Designing a nanobody against a Streptomyces response regulator

The target is a Streptomyces response regulator transcription factor, possibly just one domain of it: MRRTGELTPAERDVLCLLGAGLSNAEIADQLYLSAGTVKAHISRILTRTGCATRVQAAVLAHEAGLLTNRWALP

The starting binder is a nanobody (VHH): QVQLVETGGGLVQAGGSLRLSCAASGRTYDYPIMAWFRQAPGTEREFVALILRRGVTDYADSVKGRFVISRDNDKNMAYLQMNSLKSEDTAIYYCGAASLSSVGYEPRPSDFAYWGQGTQVTVSS

Predicted structure:
């Protein structure tokens, strides 16, 4: 499954942190973005990956191996 | 597209100091990591220092305590203050930009999507 291959670098970063269990506020802090920008990225991630929910996107991040990032919380 | 332009290189005596600057332009939003690498003749490009948009830093062991990386997010600038320079620091210094997820615990040149042209630093003894 290659549903994450079309994400922008920013969307991939957000998906990685989302999959690591960070809240929107925590993601915004890690990336130095506004909360509104994070919400917009999550919406685009759901559309581009075909995920209906945040939980589905988190599962996708695990399946895609995006959680090996040094900056993501365990 | 991100463009990176390094400035501030030059000739300096051992023990001296030099400050490098990296100006970033374009879609910098997508690339929260800025880093300095360097390359001496006959070697591979090696990691020097990095800084995240939120201010977290990391350094190669060989430069810890002598070099300080900083950034100005409003100006899209990164800086490398190099103190107590040694002849071993002679190299072309490159500024690179990367997404958060591309960089691990051992930053590698392949982790970085964009590079500047490089600026020469020469330390005379």
């Amino acid at each position: 499954m290659r549903r994450t291959g079309e994400l922008t670098p920013a969307e991939r970063d957000v998906l990685c942190l989302l999959g690591a269990g960070l809240s929107n506020a925590e993601i915004a802090d890690q990336l130095y973005l506004s909360a509104g920008t994070v919400k917009a990225h999550i919406s685009r991630i759901l559309t581009r990956t075909g995920c209906a929910t945040r939980v589905q996107a988190a599962v996708l991040a695990h399946e895609a191996g995006l959680l090996t990032n040094r900056w993501a919380l365990p | 597209q991100v463009q990176l332009v390094e400035t501030g290189g030059g000739l300096v005596q051992a023990g001296g100091s030099l400050r490098l600057s990296c100006a970033a332009s374009g879609r910098t939003y997508d690339y929260p990591i800025m880093a300095w690498f360097r390359q001496a003749p006959g070697t591979e490009r090696e990691f020097v220092a990095l800084i995240l948009r939120r201010g977290v830093t990391d350094y190669a062991d060989s430069v810890k305590g002598r070099f300080v990386i900083s950034r100005d997010n409003d100006k899209n600038m990164a800086y490398l203050q190099m103190n107590s320079l040694k002849s071993e620091d002679t190299a072309i210094y490159y500024c690179g930009a990367a997404s958060l997820s591309s960089v691990g615990y051992e930053p590698r040149p392949s982790d970085f999507a964009y590079w500047g042209q490089g600026t020469q630093v020469t330390v005379s003894s």

The site combines helical target residues, including Pro9, Asp13, Leu17, Gln30, Leu31 and Trp71, with loop residues such as Tyr32 and Asn69. At the start, the binder's CDR1 lies against Pro9, CDR2 reaches from Gln30 to Trp71, and CDR3 hydrogen-bonds to Asp13 and the stretch from Asn69 to Trp71. Numbering is sequential along each chain and follows no antibody scheme. The structures and binding effects here, however plausible, are computed and not measured.

Introduce Y105P in CDR3 and what you get is a predicted decline in binding. The binder's Tyr105 rests against the target's Arg70, and with proline the model finds no reliable pose. Losing the aromatic ring may matter in this setting. The starting design stays.

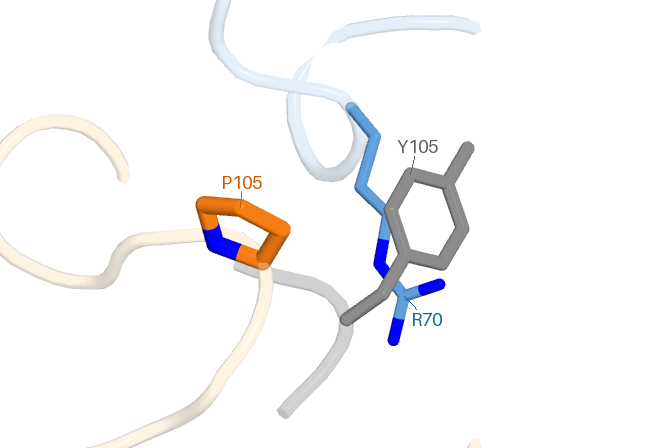
Y105P beside the target's Arg70, with the old side chain in gray, the new one in orange and target residues in blue. Only one of the repeated predictions is pictured each time, with dashes for its possible hydrogen bonds; only those that persist from model to model count as bonds in the text.

Relative to the starting design, P32V in CDR1 makes the nanobody a better predicted binder. Proline and valine both only graze the target's Asp13 and Leu31, so the contacts do not explain the gain. This variant becomes the best design so far.

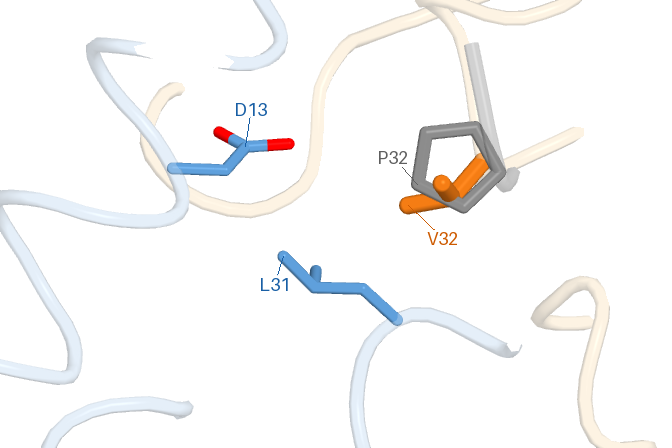
P32V near the target's Asp13 and Leu31.

Should D30F and R54S be made together, recognition of the target is expected to deteriorate sharply. The binder's Asp30 in CDR1 lies against the target's Pro9, while Arg54 in CDR2 hydrogen-bonds to the target's Gln30 and touches Tyr32. No convincing complex forms. Phenylalanine may be too bulky or serine too short, and both swaps are dropped.

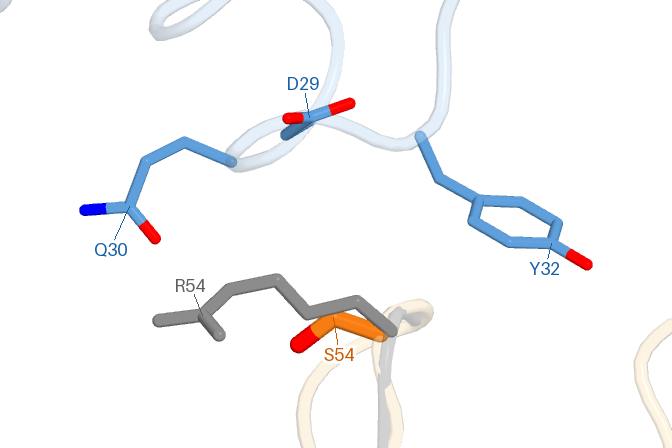
R54S overlaid on the earlier pose, with the target's Asp29, Gln30 and Tyr32.

Introduce V103M in CDR3 and you get essentially no shift in predicted binding. Valine's backbone hydrogen bond to the target's Trp71 gives way to methionine packing against that residue, and the binder's Leu100 trades a backbone bond to Trp71 for one to Asn69. Gains and losses seem to cancel, so valine stays.

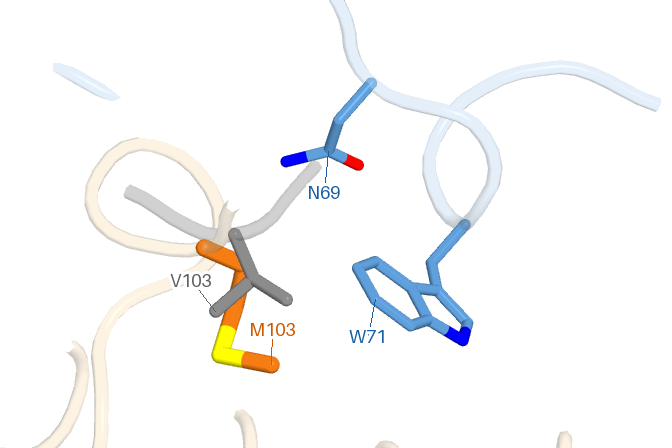
V103M with the target's Asn69 and Trp71.

Relative to the best design so far, which now carries Val32, Y105P makes the nanobody a poorer predicted binder. Proline forms a backbone hydrogen bond to the target's Arg70 in place of tyrosine's packing, but the pose moves. The binder's Asp30 and Tyr31 leave the target's Pro9, and new contacts with Ala10, Asp29 and Tyr32 apparently fail to compensate. The swap is not kept.

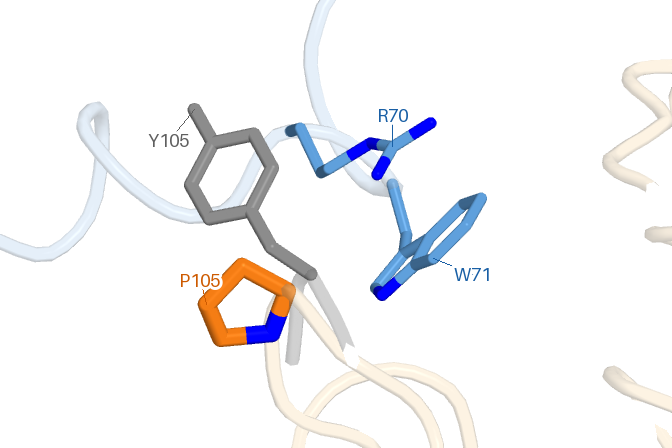
Y105P with the target's Arg70 and Trp71, the old binder overlaid on the new pose.

Should V32W in CDR1 and S99Y in CDR3 be made, predicted recognition will deteriorate badly. Both original residues are small and only brush the target around Asp13. With large aromatic rings in their places there is no dependable pose, perhaps for lack of room. Neither is kept.

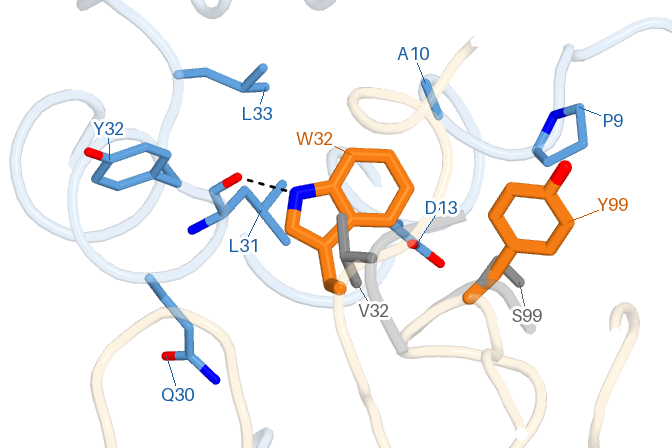
V32W and S99Y near the target's Pro9, Asp13 and Leu31.

Introduce P107I in CDR3 and the result is a large predicted decline in binding. The binder's Pro107 has no steady contact with the target, yet the variant has no reliable pose. Contacts cannot account for this, though proline may help shape the loop in this design, and it stays.

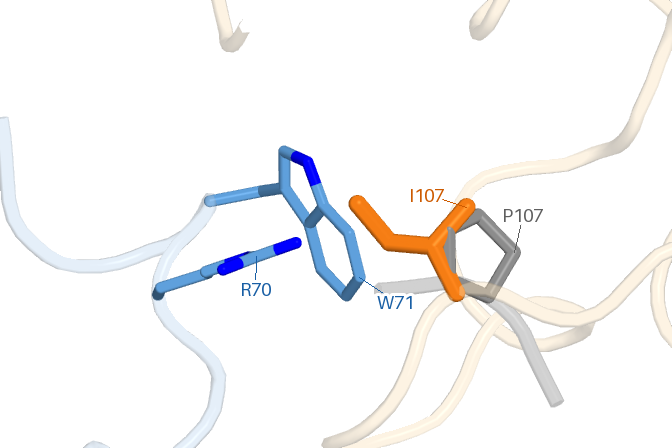
P107I with the target's Arg70 and Trp71.

Relative to the best design so far, R53P in CDR2 together with Y105P gives a better predicted binder. Arg53 lay against the target's Tyr32, whereas Pro53 meets Leu31, a good nonpolar partner for its ring. Pro105 both touches the target's Arg70 and bonds to it through the backbone. The binder's Asp30 gains a hydrogen bond to the backbone of the target's Ala10, and framework Asn73 reaches Tyr32, though Leu100 loses the target's Leu17. Since Y105P alone was unfavorable on this background, the gain probably comes from Pro53 or from the pairing. Both swaps carry forward.

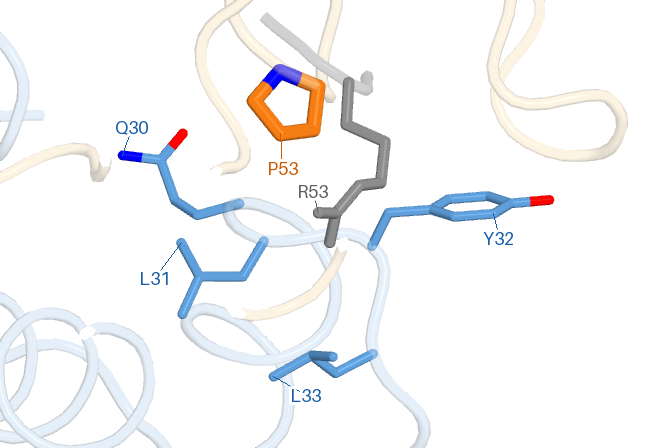
R53P beside the target's Gln30, Leu31, Tyr32 and Leu33.

Should D30T, L100S, S101H and P105Y be made, recognition is predicted to deteriorate severely. Besides changing Asp30 and undoing Pro105, this rewrites the center of CDR3, where Leu100 presses on the target's Asp13, Trp71 and Ala72 and Ser101 hydrogen-bonds to Asp13. Serine offers less nonpolar surface than leucine, and histidine may crowd Asp13. No credible pose remains, no single swap can be blamed, and all are dropped.

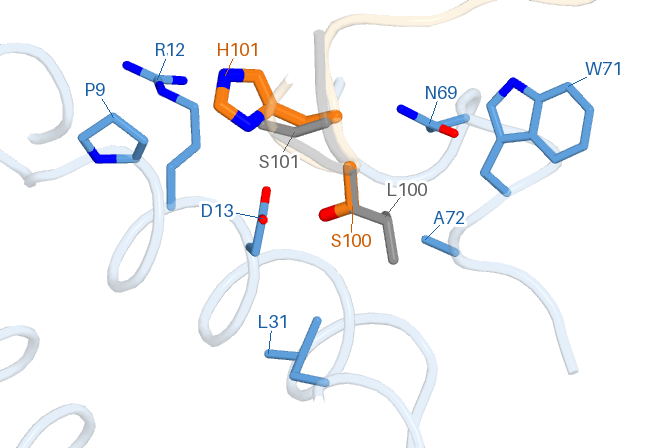
L100S and S101H overlaid on the earlier pose, near the target's Arg12, Asp13, Asn69 and Trp71.

Introduce D30S with S102F and you get a steep decline in predicted binding. Serine may not reproduce the hydrogen bond from the binder's Asp30 to the backbone of the target's Ala10. Phenylalanine adds bulk in CDR3 where Ser102 only skims the target's Asn69. Either could explain the lack of a reliable pose, and neither is kept.

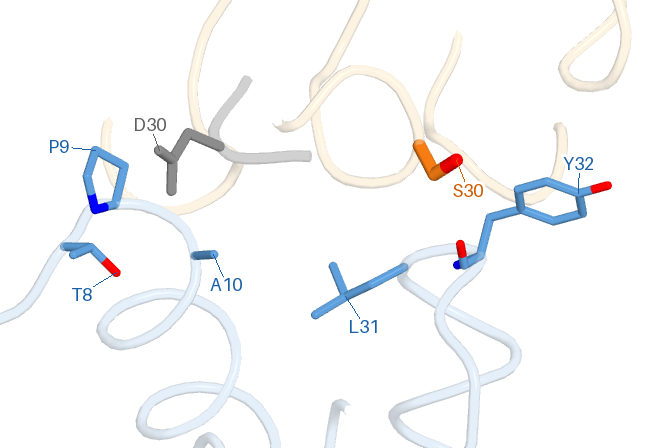
D30S overlaid on the earlier pose, with the target's Thr8, Pro9 and Ala10.

Relative to the best design so far, R54K, D58K, V103M and P107I together make a far better predicted binder. In CDR2, Lys54 keeps arginine's contact with the target's Gln30 and adds a salt bridge to Asp29. Lys58 gives up aspartate's salt bridge to the target's Arg70 but still lies against Trp71. Met103 and Ile107 also pack there, offering greasy side chains to the broad indole ring. The binder's Leu52 moves from Trp71 to Ala72, and Leu100 leaves both and regains the target's Leu17.

The credit cannot be divided. V103M was neutral alone and P107I strongly unfavorable, so their effects seem to depend on the surrounding residues. This variant becomes the best design so far.

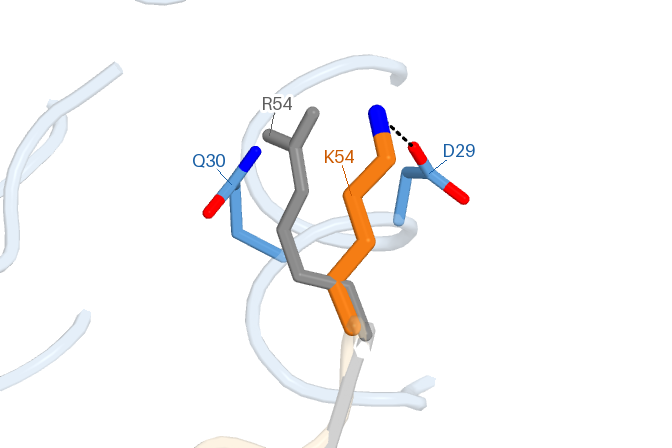
R54K with the target's Asp29 and Gln30.

Should L52T, P53R, K58E and M103V be made, modelled recognition will deteriorate greatly. These swaps replace the binder residues that meet the target's Ala72, Leu31 and Trp71 with shorter or differently charged ones. The variant has no trustworthy pose, plausibly because so much packing is disturbed at once, and it is discarded.

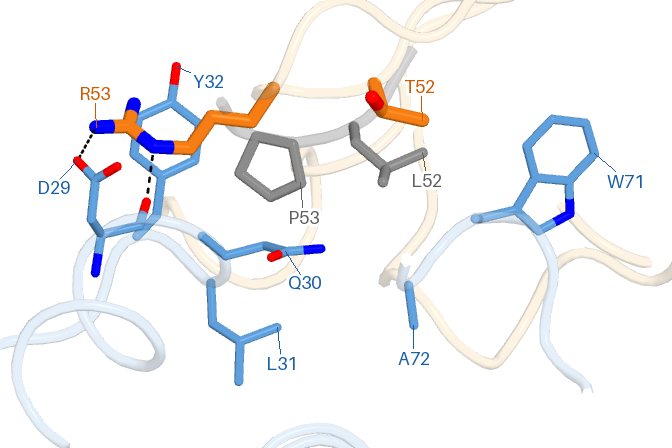
L52T and P53R near the target's Leu31, Tyr32, Trp71 and Ala72.

Introduce R27Y, P53I, K54T and L100F and what you get is a large predicted decline in binding. The binder's Arg27 only grazes the target's Thr8, but the others hold more. Pro53 meets the target's Leu31, Lys54 pairs with Asp29, and Leu100 fits against Asp13 and Leu17. Threonine cannot make the salt bridge, and phenylalanine may not fit leucine's space. With no reliable pose the cause stays open, and the set is dropped.

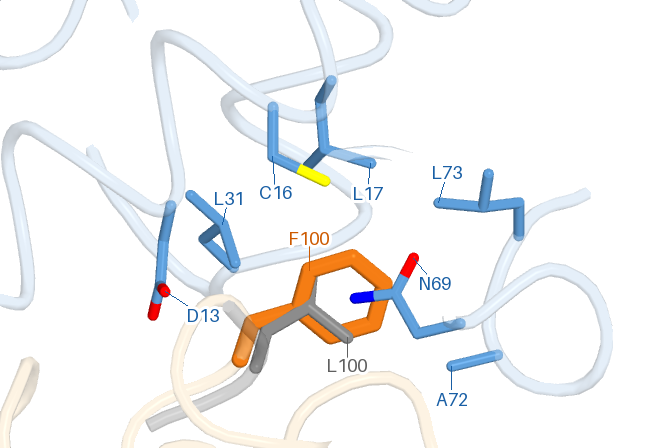
L100F overlaid on the earlier pose, near the target's Asp13, Leu17, Leu31 and Asn69.

Relative to the best design so far, K54L alone makes a much poorer predicted binder. Leucine cannot replace lysine's salt bridge to the target's Asp29 and is a poor match for polar Gln30. No convincing pose results. This suggests that the position needs a long, positively charged side chain, in keeping with the earlier serine and threonine variants. Lysine stays.

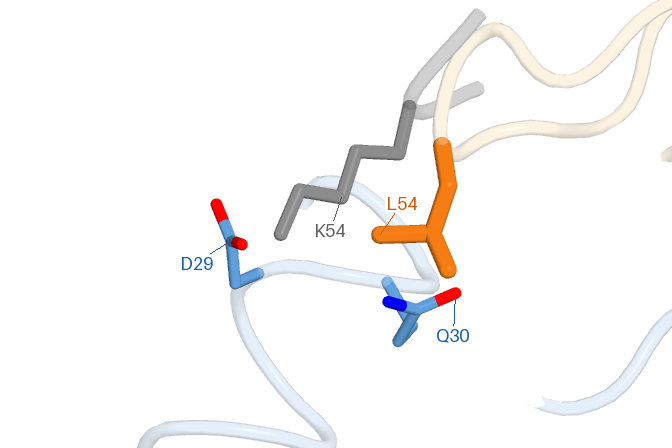
K54L overlaid on the earlier pose, with the target's Asp29 and Gln30.

Should P53G be made, recognition is expected to deteriorate sharply. Proline's packing on the target's Leu31 disappears, glycine merely brushes Gln30, and the binder's neighboring Lys54 loses its own contact with Gln30. Proline probably supplies both a nonpolar surface and a stiff backbone that positions the lysine, so it is retained.

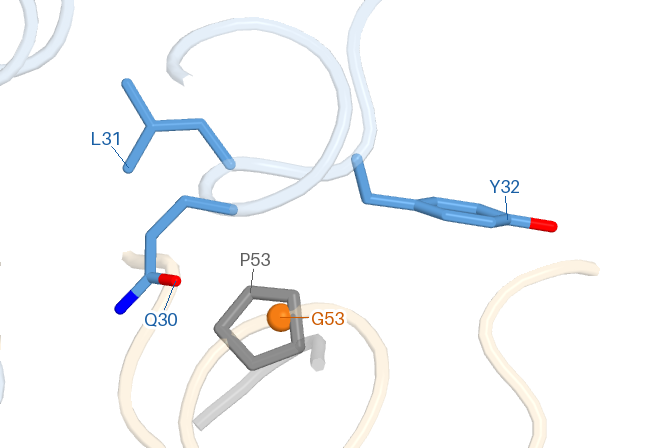
P53G beside the target's Gln30, Leu31 and Tyr32.

Introduce D30T with S101G and you get a major decline in predicted binding. Glycine removes the hydroxyl with which the binder's Ser101 bonds to the target's Asp13, along with the side chain that touches Arg12. Threonine may also disturb Asp30's bond to the backbone of the target's Ala10. There is no dependable pose to separate these effects, and both swaps are dropped.

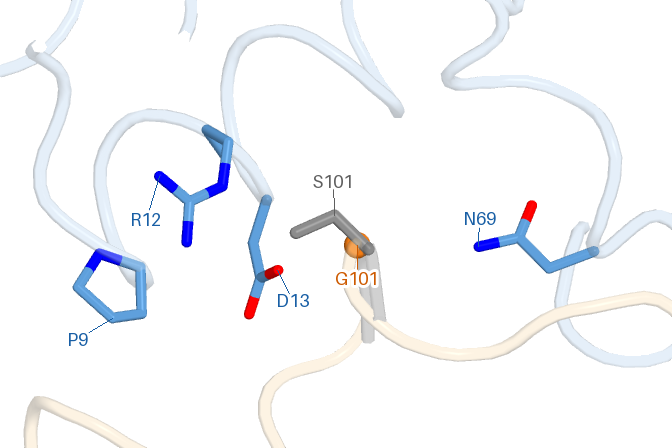
S101G overlaid on the earlier pose, with the target's Pro9, Arg12, Asp13 and Asn69.

Relative to the best design so far, Y31W, L52M, K58L and P105R make a far poorer predicted binder. The original residues pack on the target's Pro9, Ala72, Trp71 and Thr68, respectively. Tryptophan adds bulk, and arginine frees the CDR3 backbone while bringing a positive charge near the target's Arg70. These are only possible causes, as no reliable pose emerges, and none of the swaps is kept.

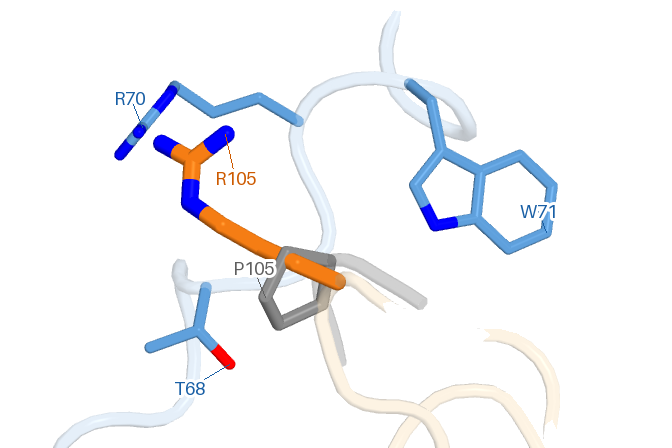
P105R overlaid on the earlier pose, with the target's Thr68, Arg70 and Trp71.

The best design overall carries P32V, R53P, R54K, D58K, V103M, Y105P and P107I. It is predicted to bind far better than the start, with a confidently modelled interface: QVQLVETGGGLVQAGGSLRLSCAASGRTYDYVIMAWFRQAPGTEREFVALILPKGVTKYADSVKGRFVISRDNDKNMAYLQMNSLKSEDTAIYYCGAASLSSMGPEIRPSDFAYWGQGTQVTVSS

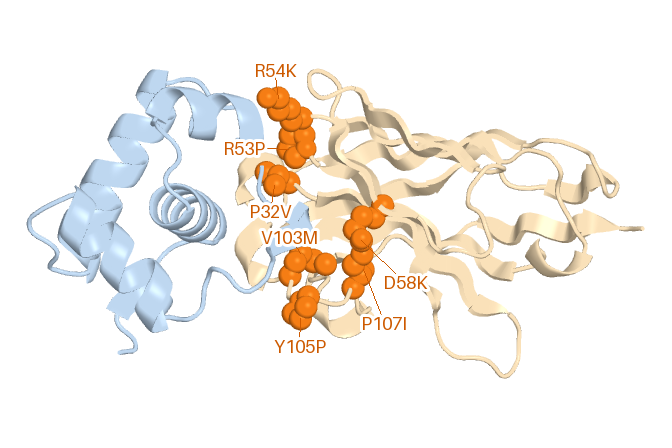
The final complex, with the target in pale blue, the binder in pale orange and the side chains that differ from the start as orange spheres.

For this target, the predictions favor covering Trp71 with nonpolar surface, here from the binder's Leu50, Met103, Ile107 and the long chain of Lys58, with Leu52 on neighboring Ala72. In CDR2 they favor rigid Pro53 against the target's Leu31 and positively charged Lys54 beside Asp29 and Gln30, the two positions where single swaps show the need most clearly. In CDR3, Leu100 and Ser101 hold the target's Asp13 through backbone bonds and a small hydroxyl side chain, with the leucine also reaching Leu17. The binder's Asp30 and Tyr31 cover the target's Pro9, while framework Asn73 and Asp74 meet Tyr32.

The predictions argue against glycine at binder position 53 and leucine at 54. More tentatively, since these swaps came in groups, they disfavor replacing Asp30, Leu100 or Ser101, or putting large aromatics at 32, 99 and 102. Val32 helps without an evident contact to explain it, while Pro105 and Ile107 are favored only in combination with other swaps.